# Designing a minibinder for a hemerythrin-like protein

The starting design is a 91-residue helical minibinder that lays its first and fourth helices against a hemerythrin-like domain-containing protein from Oceanospirillaceae. All structures and binding outcomes here are computed, and none is measured.

Target sequence: MKRFEALKPLSRDHHRALSVAAKIARCADGELGDCWASLEDSFIPSLQSHFDEEERWLLPLLGAEPGLRRRLLSDHRELRDLMAAKAIEARRAFADRLKAHVRFEEQELFEWLQRAYGADGLLTARGKGNEAH

Starting design: MSASSLSKAELDELYDDMEEVMIALLLTGNFEEPISPELARRYAEVARRANEAGIEDVDLLMNAVKAVLKGDLDKADRLYDEFLARRARAQ

Folding the sequences together gives this model.
Amino acid sequence: MKRFEALKPLSRDHHRALSVAAKIARCADGELGDCWASLEDSFIPSLQSHFDEEERWLLPLLGAEPGLRRRLLSDHRELRDLMAAKAIEARRAFADRLKAHVRFEEQELFEWLQRAYGADGLLTARGKGNEAH
Amino acid sequence: MSASSLSKAELDELYDDMEEVMIALLLTGNFEEPISPELARRYAEVARRANEAGIEDVDLLMNAVKAVLKGDLDKADRLYDEFLARRARAQ
Repeated sequence: MKRFEALKPLSRDHHRALSVAAKIARCADGELGDCWASLEDSFIPSLQSHFDEEERWLLPLLGAEPGLRRRLLSDHRELRDLMAAKAIEARRAFADRLKAHVRFEEQELFEWLQRAYGADGLLTARGKGNEAH
Repeated sequence: MSASSLSKAELDELYDDMEEVMIALLLTGNFEEPISPELARRYAEVARRANEAGIEDVDLLMNAVKAVLKGDLDKADRLYDEFLARRARAQ
């Protein structure tokens, strides 16, 4: 399904996240330290903001779908834990889990939201969540 | 610019389809194996439409998609960021 305007900024964040996950997967173990250091100053904070944005206005829309709500929150918790960890295994797991999470959001969560609320419904929900437009 | 050869709606649909192909390519996550026949058909379809459009911003996004397919993710990021910046100025 074509991505509705309200969700396009989040999908563009997903492009960046998938690119990062792929770069981590391709880094040799000896290079992961440098690769990760470059992410801590820019991408990691931006991913936290992305999770905060989704939790701010998408969670209230998921009352009828507790399974989707639980998956969103548990994925975000797991990824936040992995971002804080220092072991190489956690960095590899982060890349895998980030890709799986983006797949869940693009193919399941966003598809459900679009069917349930429509293009205008999602725009209204995002604006109401922001209040400070 | 060739904006008169595609309507705004048609152009927006082409951009959306190209971005969807780019996400699908990134979701494979393994640039060492061939992409699925279905994804290859989707890629070929957007590449054909982009070539026929002859629009600078379309070419820019298509070059980002091609870079993803080749696994040149740094190039893809630079091109995609440039595309997004140009689109923001056009809004």

On the binder's first helix, Met22, Ile23 and Leu26 gather around the target's His15. Leu27 rests against the target's Leu18 and Arg103, and Asp16 pairs with its Lys8. On the fourth helix, Asp74, Asp77 and Asp81 form salt bridges across the target's Arg16 and Lys23.

Each mutant is built on and compared with the working design, meaning the best one so far. Substitutions always refer to the binder.

## 1. What does Leu27Glu do to binding?

It greatly impairs predicted binding, and the mutant has no reliable placement on the target. Leucine lay against the target's Leu18 and Arg103, with a backbone hydrogen bond to the latter. A carboxylate probably suits this greasy spot poorly, despite the nearby arginine.

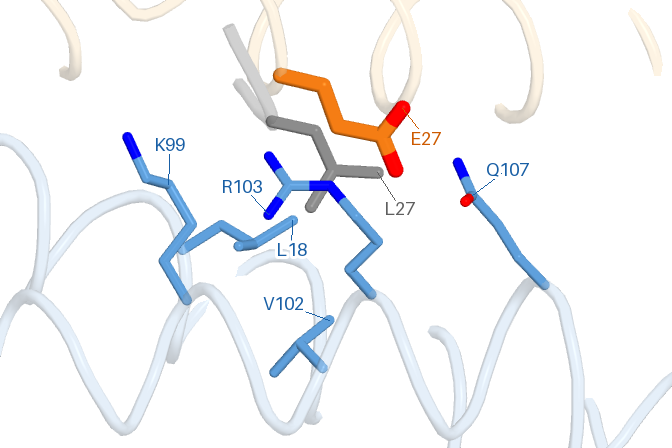
Leu27Glu laid onto the earlier pose near target Leu18 and Arg103, with the old side chain gray, the new one orange and target residues blue. These views use one predicted model apiece and draw its polar contacts as dashes; some don't hold up in repeat predictions, and the text doesn't count them.

## 2. Does Phe31Met + Asp77Gln + Leu84Lys help or hurt?

Neither: predicted binding is about the same, though in a different pose. Loop residue 31, which grazed the target's Ala22 and Arg26, now meets its Ser11, Arg12 and His15. Gln77 trades the aspartate's salt bridges for a hydrogen bond to the target's Gln107, and Lys84 leaves target Arg12. The tie says little about these substitutions in the original pose, and none is kept.

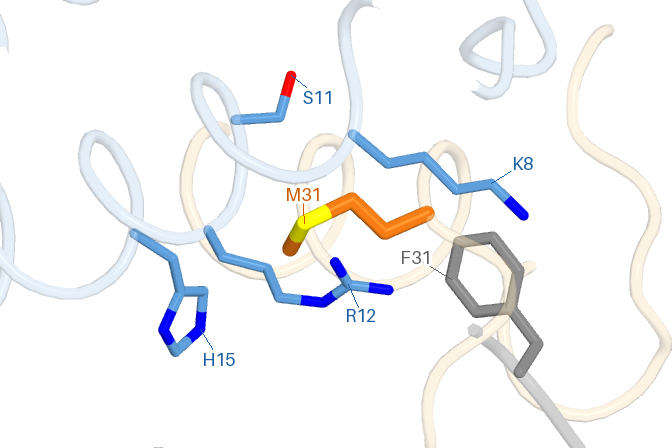
Phe31Met near target Ser11, Arg12 and His15, with the old binder laid onto the new pose.

## 3. Is it true that Ser7Thr strengthens binding?

No, predicted binding gets weaker. Neither side chain at this loop position holds a steady contact, so the cause is unclear. Elsewhere, binder Asp16 gains a salt bridge to the target's Arg12, while polar links to the target's Ser19, Lys23 and Arg26 are lost.

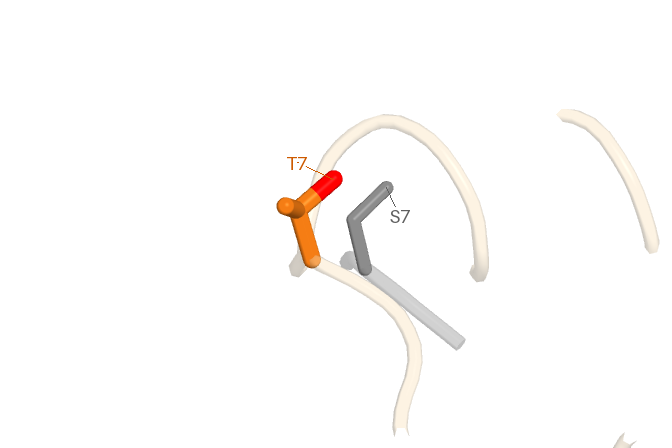
Ser7Thr, with the old binder laid onto the new pose and no target residue close enough to draw.

## 4. Can Asp77Arg out-bind the working design?

No, it is predicted to fall far short. On the fourth helix, aspartate bridged the target's Arg16 and Lys23. Arginine still hydrogen-bonds to the target's Ser19, but gives up those bridges and sits close to its Arg26. Reversing the charge against this basic patch is the likely cost.

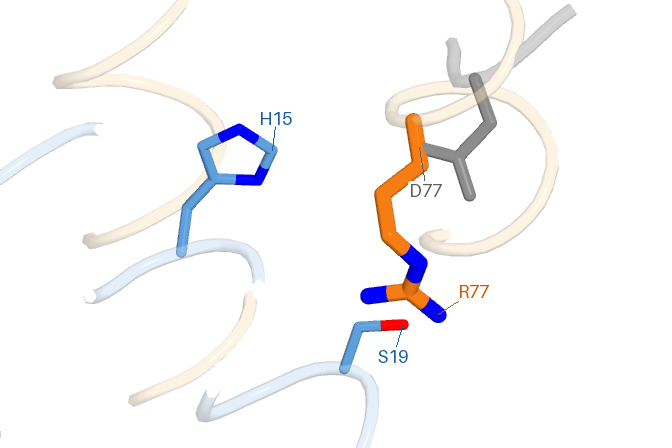
Asp77Arg near target His15 and Ser19, with the old binder laid onto the new pose.

## 5. How does Ile23Val + Asp77Arg + Leu84Phe compare in affinity?

Its predicted affinity is far lower, and the pose shifts. The smaller Val23 loses the target's His15, Phe84 only brushes its Arg12, and Arg77 again approaches its Arg26. Asp77Arg was very costly alone, so the other substitutions cannot be judged, except that they bring no rescue.

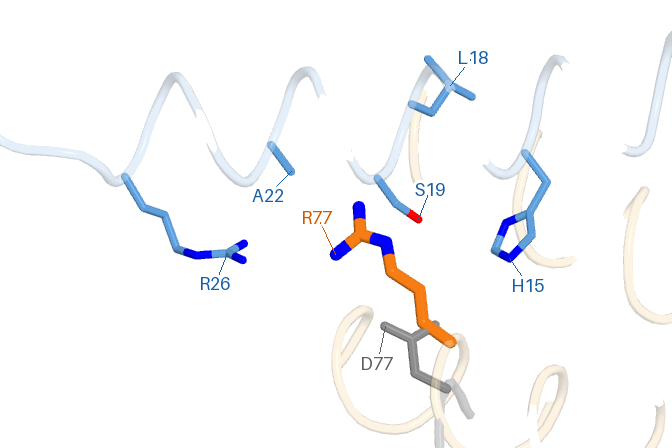
Asp77Arg near target His15, Ser19 and Arg26, with the old binder laid onto the new pose.

## 6. How would Leu26Gln + Asp74Asn + Leu84Arg change engagement with the target?

It sharply weakens modelled engagement, leaving no dependable pose. Leu26 covered the target's His15 and Leu18, Asp74 paired with its Lys23, and Leu84 leaned on its Arg12. Losing nonpolar surface and becoming more positive against a basic face could both contribute.

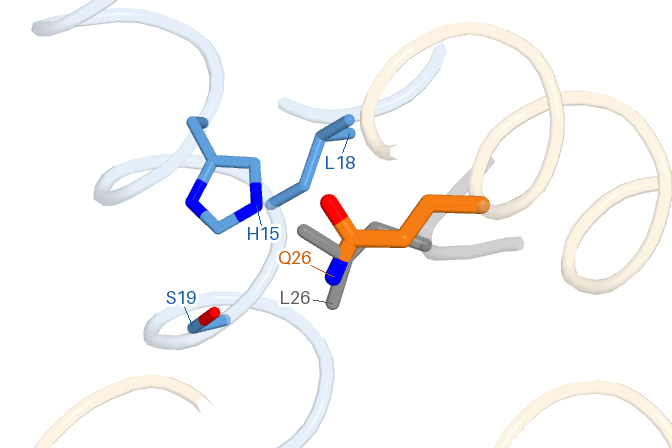
Leu26Gln near target His15, Leu18 and Ser19.

## 7. What does Glu19Tyr + Leu26Ile + Leu27Asn do to binding?

It severely impairs predicted binding, and no trustworthy complex emerges. Glu19 only skimmed the target's Arg12, whereas both leucines touched its Leu18. Reshaping one and making the other polar may disrupt that nonpolar contact, though no substitution is isolated.

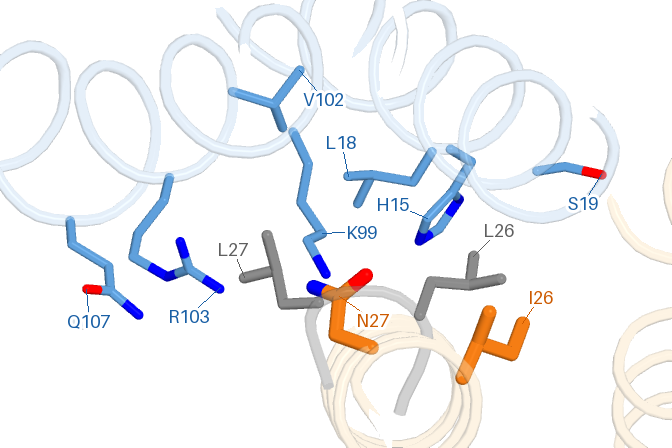
Leu27Asn and Leu26Ile laid onto the earlier pose near target His15, Leu18 and Arg103.

## 8. Does Ile23Gln + Leu27Glu + Gly71Glu help or hurt?

It hurts predicted binding badly, and the placement is again uncertain. Ile23 lay against the target's His15, and the backbone of loop residue Gly71 bonded to its Arg26. Leu27Glu had this effect alone, so little is learned about its companions.

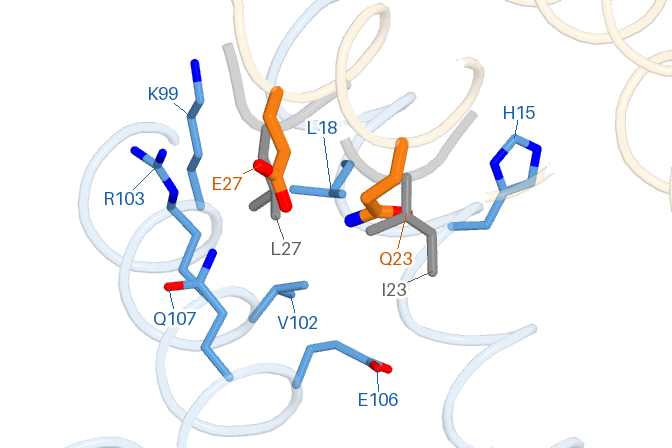
Leu27Glu and Ile23Gln near target His15, Leu18 and Arg103.

## 9. Is it true that Glu13Asp + Tyr15Ile + Ile23Met strengthens binding?

Yes, predicted binding improves. All three sit on the first helix. Where Glu13 had no lasting contact, Asp13 makes a salt bridge and a backbone hydrogen bond with the target's Lys2. Met23 keeps the target's His15 and also reaches its His14 and Glu106, as a longer, flexible side chain can. Position 15 makes no steady contact before or after.

Either new interaction could account for the gain. All three substitutions are carried forward in the new working design.

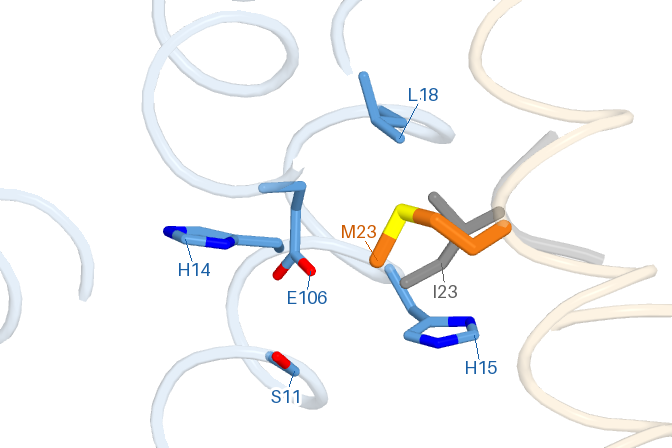
Ile23Met near target His14, His15 and Glu106.

## 10. Can Leu27Pro out-bind the working design?

No, it falls short in the prediction. Proline keeps the target's Leu18 and the backbone bond to its Arg103. It loses the nonpolar contact with that arginine and a backbone bond to target Lys99, which Leu27 makes in the working design. Its short ring probably covers less surface and may strain the helix.

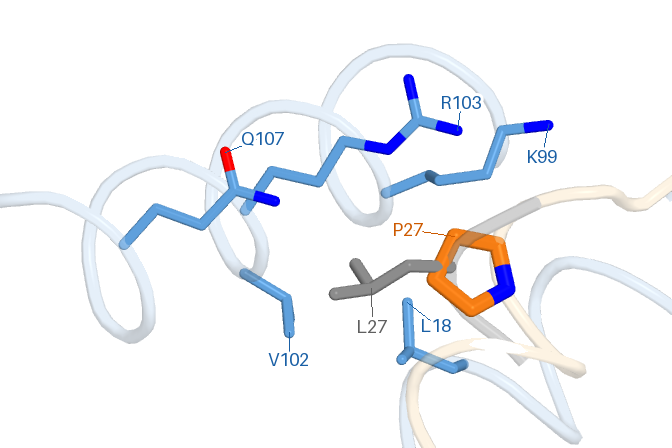
Leu27Pro near target Leu18, Lys99 and Arg103.

## 11. How does Glu19Ala + Met23Glu + Asp81Asn compare in affinity?

It is predicted to fall far below the working design. Glu23 hydrogen-bonds to the target's His15, but loses its His14 and puts negative charge beside its Glu106. Asn81 gives up the salt bridge to the target's Arg16, while position 19 stays marginal. Repulsion and the missing bridge are both plausible causes.

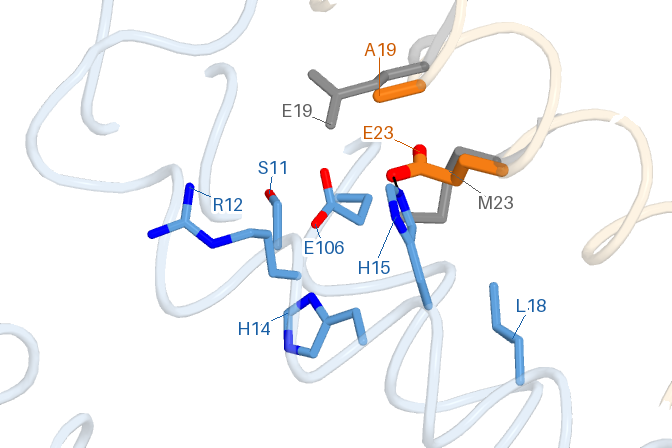
Met23Glu and Glu19Ala near target Arg12, His15 and Glu106.

## 12. How would Glu20Gln change engagement with the target?

It leaves modelled engagement essentially unchanged. Glutamate only grazed the target's first residues, and glutamine hydrogen-bonds to the backbone of target Met1. The charge seems dispensable at this edge, and the working design stays as it is.

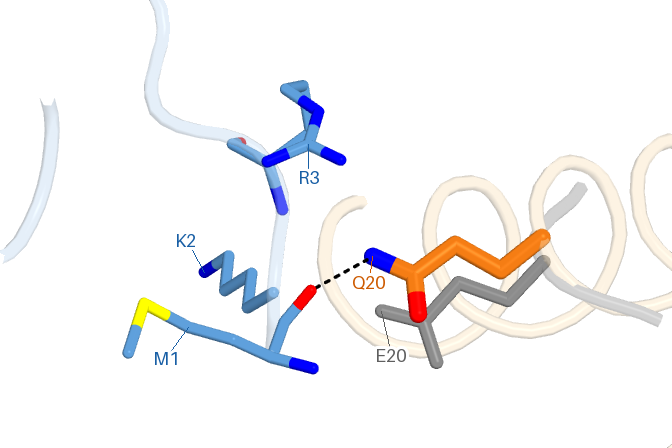
Glu20Gln near target Met1, Lys2 and Arg3.

## 13. What does Met23Lys + Thr28Tyr + Asp77Ser do to binding?

It impairs predicted binding. The binder's new Lys23 pairs with the target's Glu106, but abandons its His14 and His15 and nears its Arg3. Tyr28 swaps a backbone bond to target Lys99 for a hydrogen bond to target Gln107. Ser77 cannot bridge the target's Arg16 and Lys23. The new polar contacts apparently fail to cover these losses.

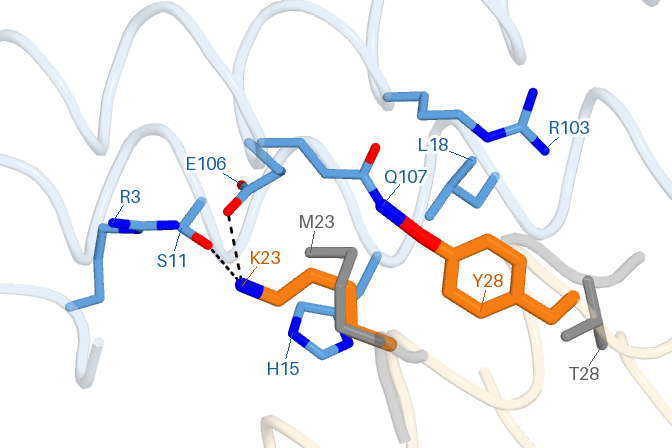
Met23Lys and Thr28Tyr near target Arg3, Glu106 and Gln107.

## 14. Does Asp17Trp + Leu27Asp + Gly71Tyr help or hurt?

It hurts considerably in the prediction. Asp27 gains a salt bridge to the target's Arg103 but loses its Leu18 and Lys99. Trp17 forfeits a salt bridge to the target's Lys2, and Tyr71 rests against its Ala22 and Arg26 without glycine's backbone bond. The blame cannot be divided, though the result fits a nonpolar preference at position 27.

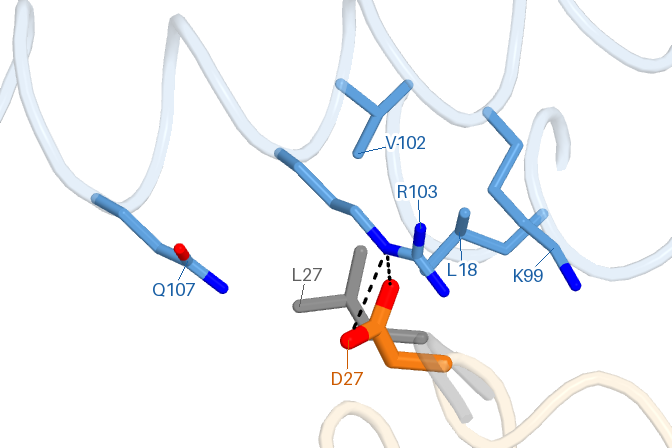
Leu27Asp near target Leu18, Lys99 and Arg103.

## 15. Is it true that Asp16Lys + Thr28Val + Leu73Phe strengthens binding?

No, predicted binding gets much weaker. Lys16 replaces a salt bridge to the target's Lys8 with a like-charge encounter. Phe73 keeps the target's Ala22 and Arg26 but loses its Lys23. The backbone bonds from binder positions 27 and 28 to the target's Lys99 and Arg103 also disappear. Charge repulsion and loosening at the helix end may both matter.

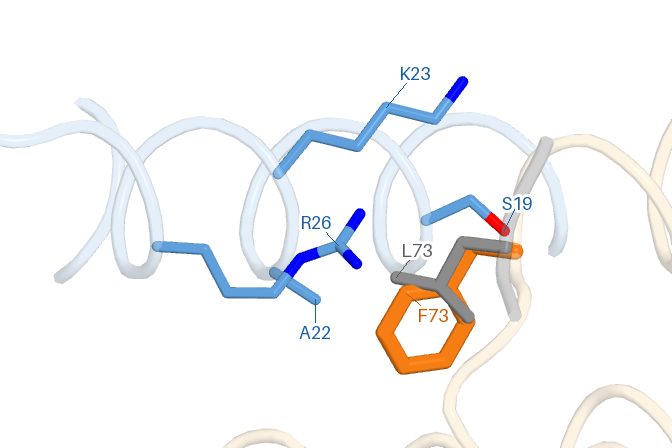
Leu73Phe near target Ala22, Lys23 and Arg26.

## 16. Can Leu84Gln out-bind the working design?

No, the prediction is a tie. Glutamine lies along the target's Arg12 as leucine did, suggesting that this fourth-helix contact does not need a purely nonpolar side chain. Leu84 stays.

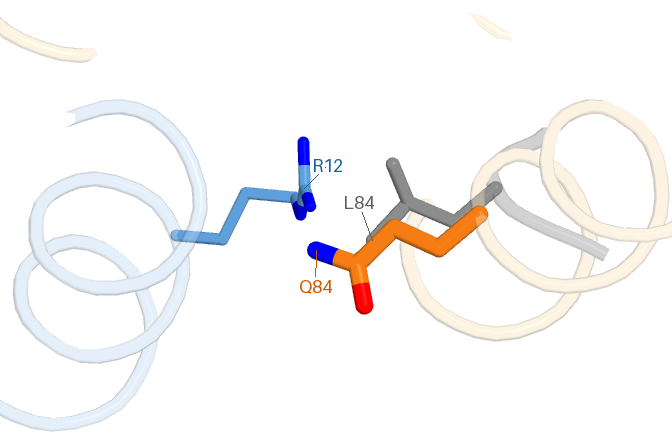
Leu84Gln beside target Arg12.

## 17. How does Met22Arg compare in affinity?

It is predicted to outperform the working design. Arginine preserves methionine's contact with the target's His15 and adds a hydrogen bond to it. Binder Leu26 also reaches the target's Ser19, while binder Asp16 loses touch with target Lys2. A long stem with a hydrogen-bonding tip seems to suit the histidine, even on this basic face. Arg22 joins the working design.

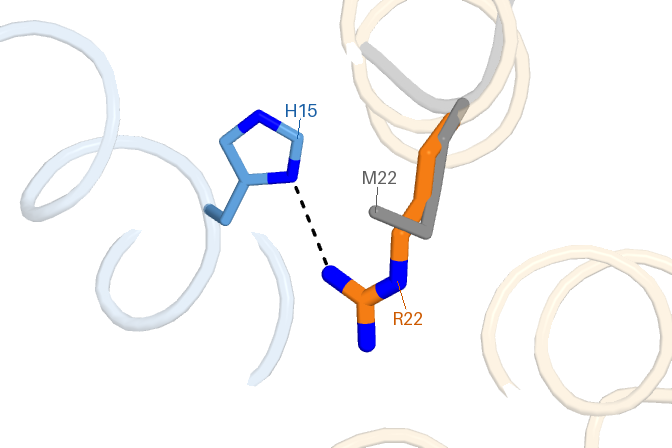
Met22Arg beside target His15.

## 18. How would Leu27Met change engagement with the target?

Modelled engagement stays about the same. Methionine still covers the target's Leu18 and Arg103 and keeps the backbone bond to its Lys99, though not the one to Arg103. Similar nonpolar bulk appears sufficient, and Leu27 is retained.

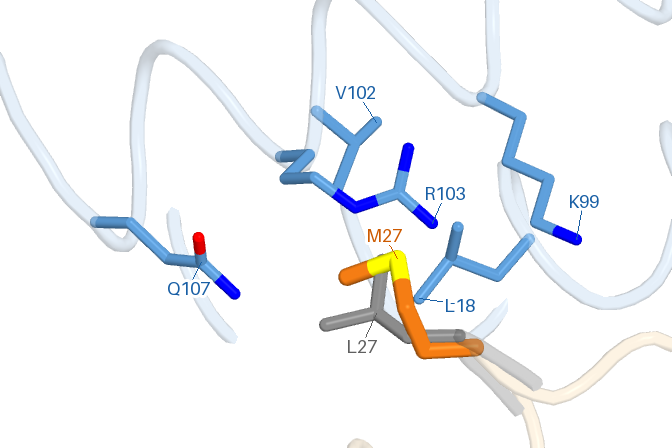
Leu27Met near target Leu18, Lys99 and Arg103.

## 19. What does Glu13 in place of Asp13, combined with Asp16Gln + Asp74His, do to binding?

Asp13Glu + Asp16Gln + Asp74His leaves predicted binding about level. Salt bridges to the target's Lys2, Lys8 and Lys23 go, but Glu13 still brushes Lys2, Gln16 lies against Lys2 and Lys8, and His74 rests on Lys23. These bridges may add little, or the new contacts may compensate. The substitutions are not kept.

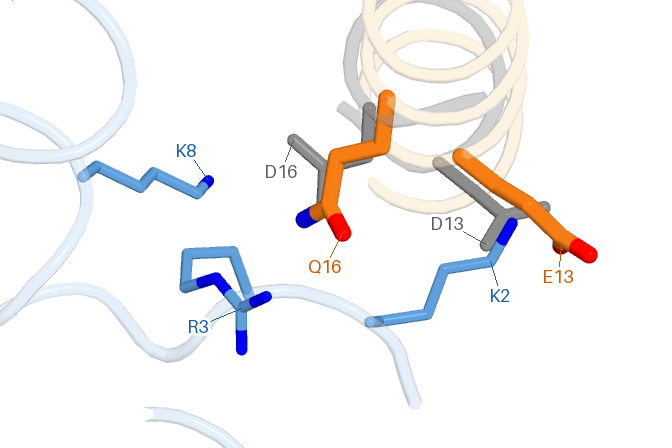
Asp16Gln and Asp13Glu near target Lys2, Arg3 and Lys8.

## Which design comes out best?

The best is mutant 17, which carries Glu13Asp + Tyr15Ile + Met22Arg + Ile23Met. It is predicted to bind far better than the starting design, with a confidently modelled interface.

Final design: MSASSLSKAELDDLIDDMEEVRMALLLTGNFEEPISPELARRYAEVARRANEAGIEDVDLLMNAVKAVLKGDLDKADRLYDEFLARRARAQ

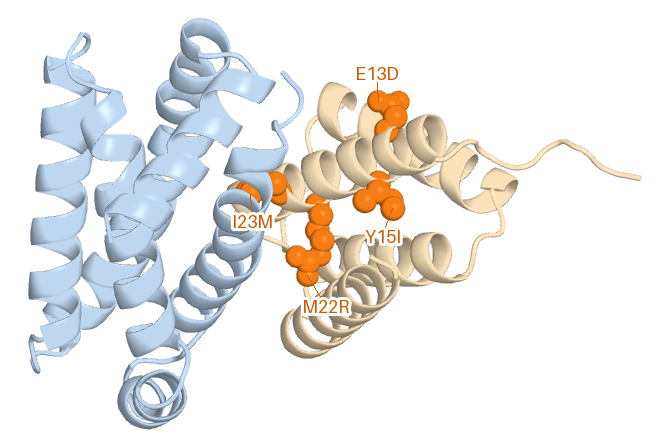
The final complex, with the target pale blue, the binder pale orange and side chains that differ from the start as orange spheres.

## What does this target want from a binder?

The predictions favor a mostly nonpolar first-helix core over the target's His15 and Leu18. That means leucine at binder position 26, leucine or methionine at 27, and methionine at 23, though the evidence for 23 and 26 comes from combined substitutions. At 22 they favor arginine, which both touches and hydrogen-bonds to the target's His15.

On the fourth helix, they favor aspartate at 77, facing the target's Arg16 and Lys23, with Asp81 alongside. The outer contacts are more forgiving: binder positions 20 and 84 accept glutamine, and the salt bridges from 13, 16 and 74 can be traded together for other contacts.

The predictions argue against an acid or proline at 27 and arginine at 77. Less directly, they disfavor either charge at 23 and lysine at 16. A new salt bridge is no guarantee of better predicted binding when it comes at the expense of the core.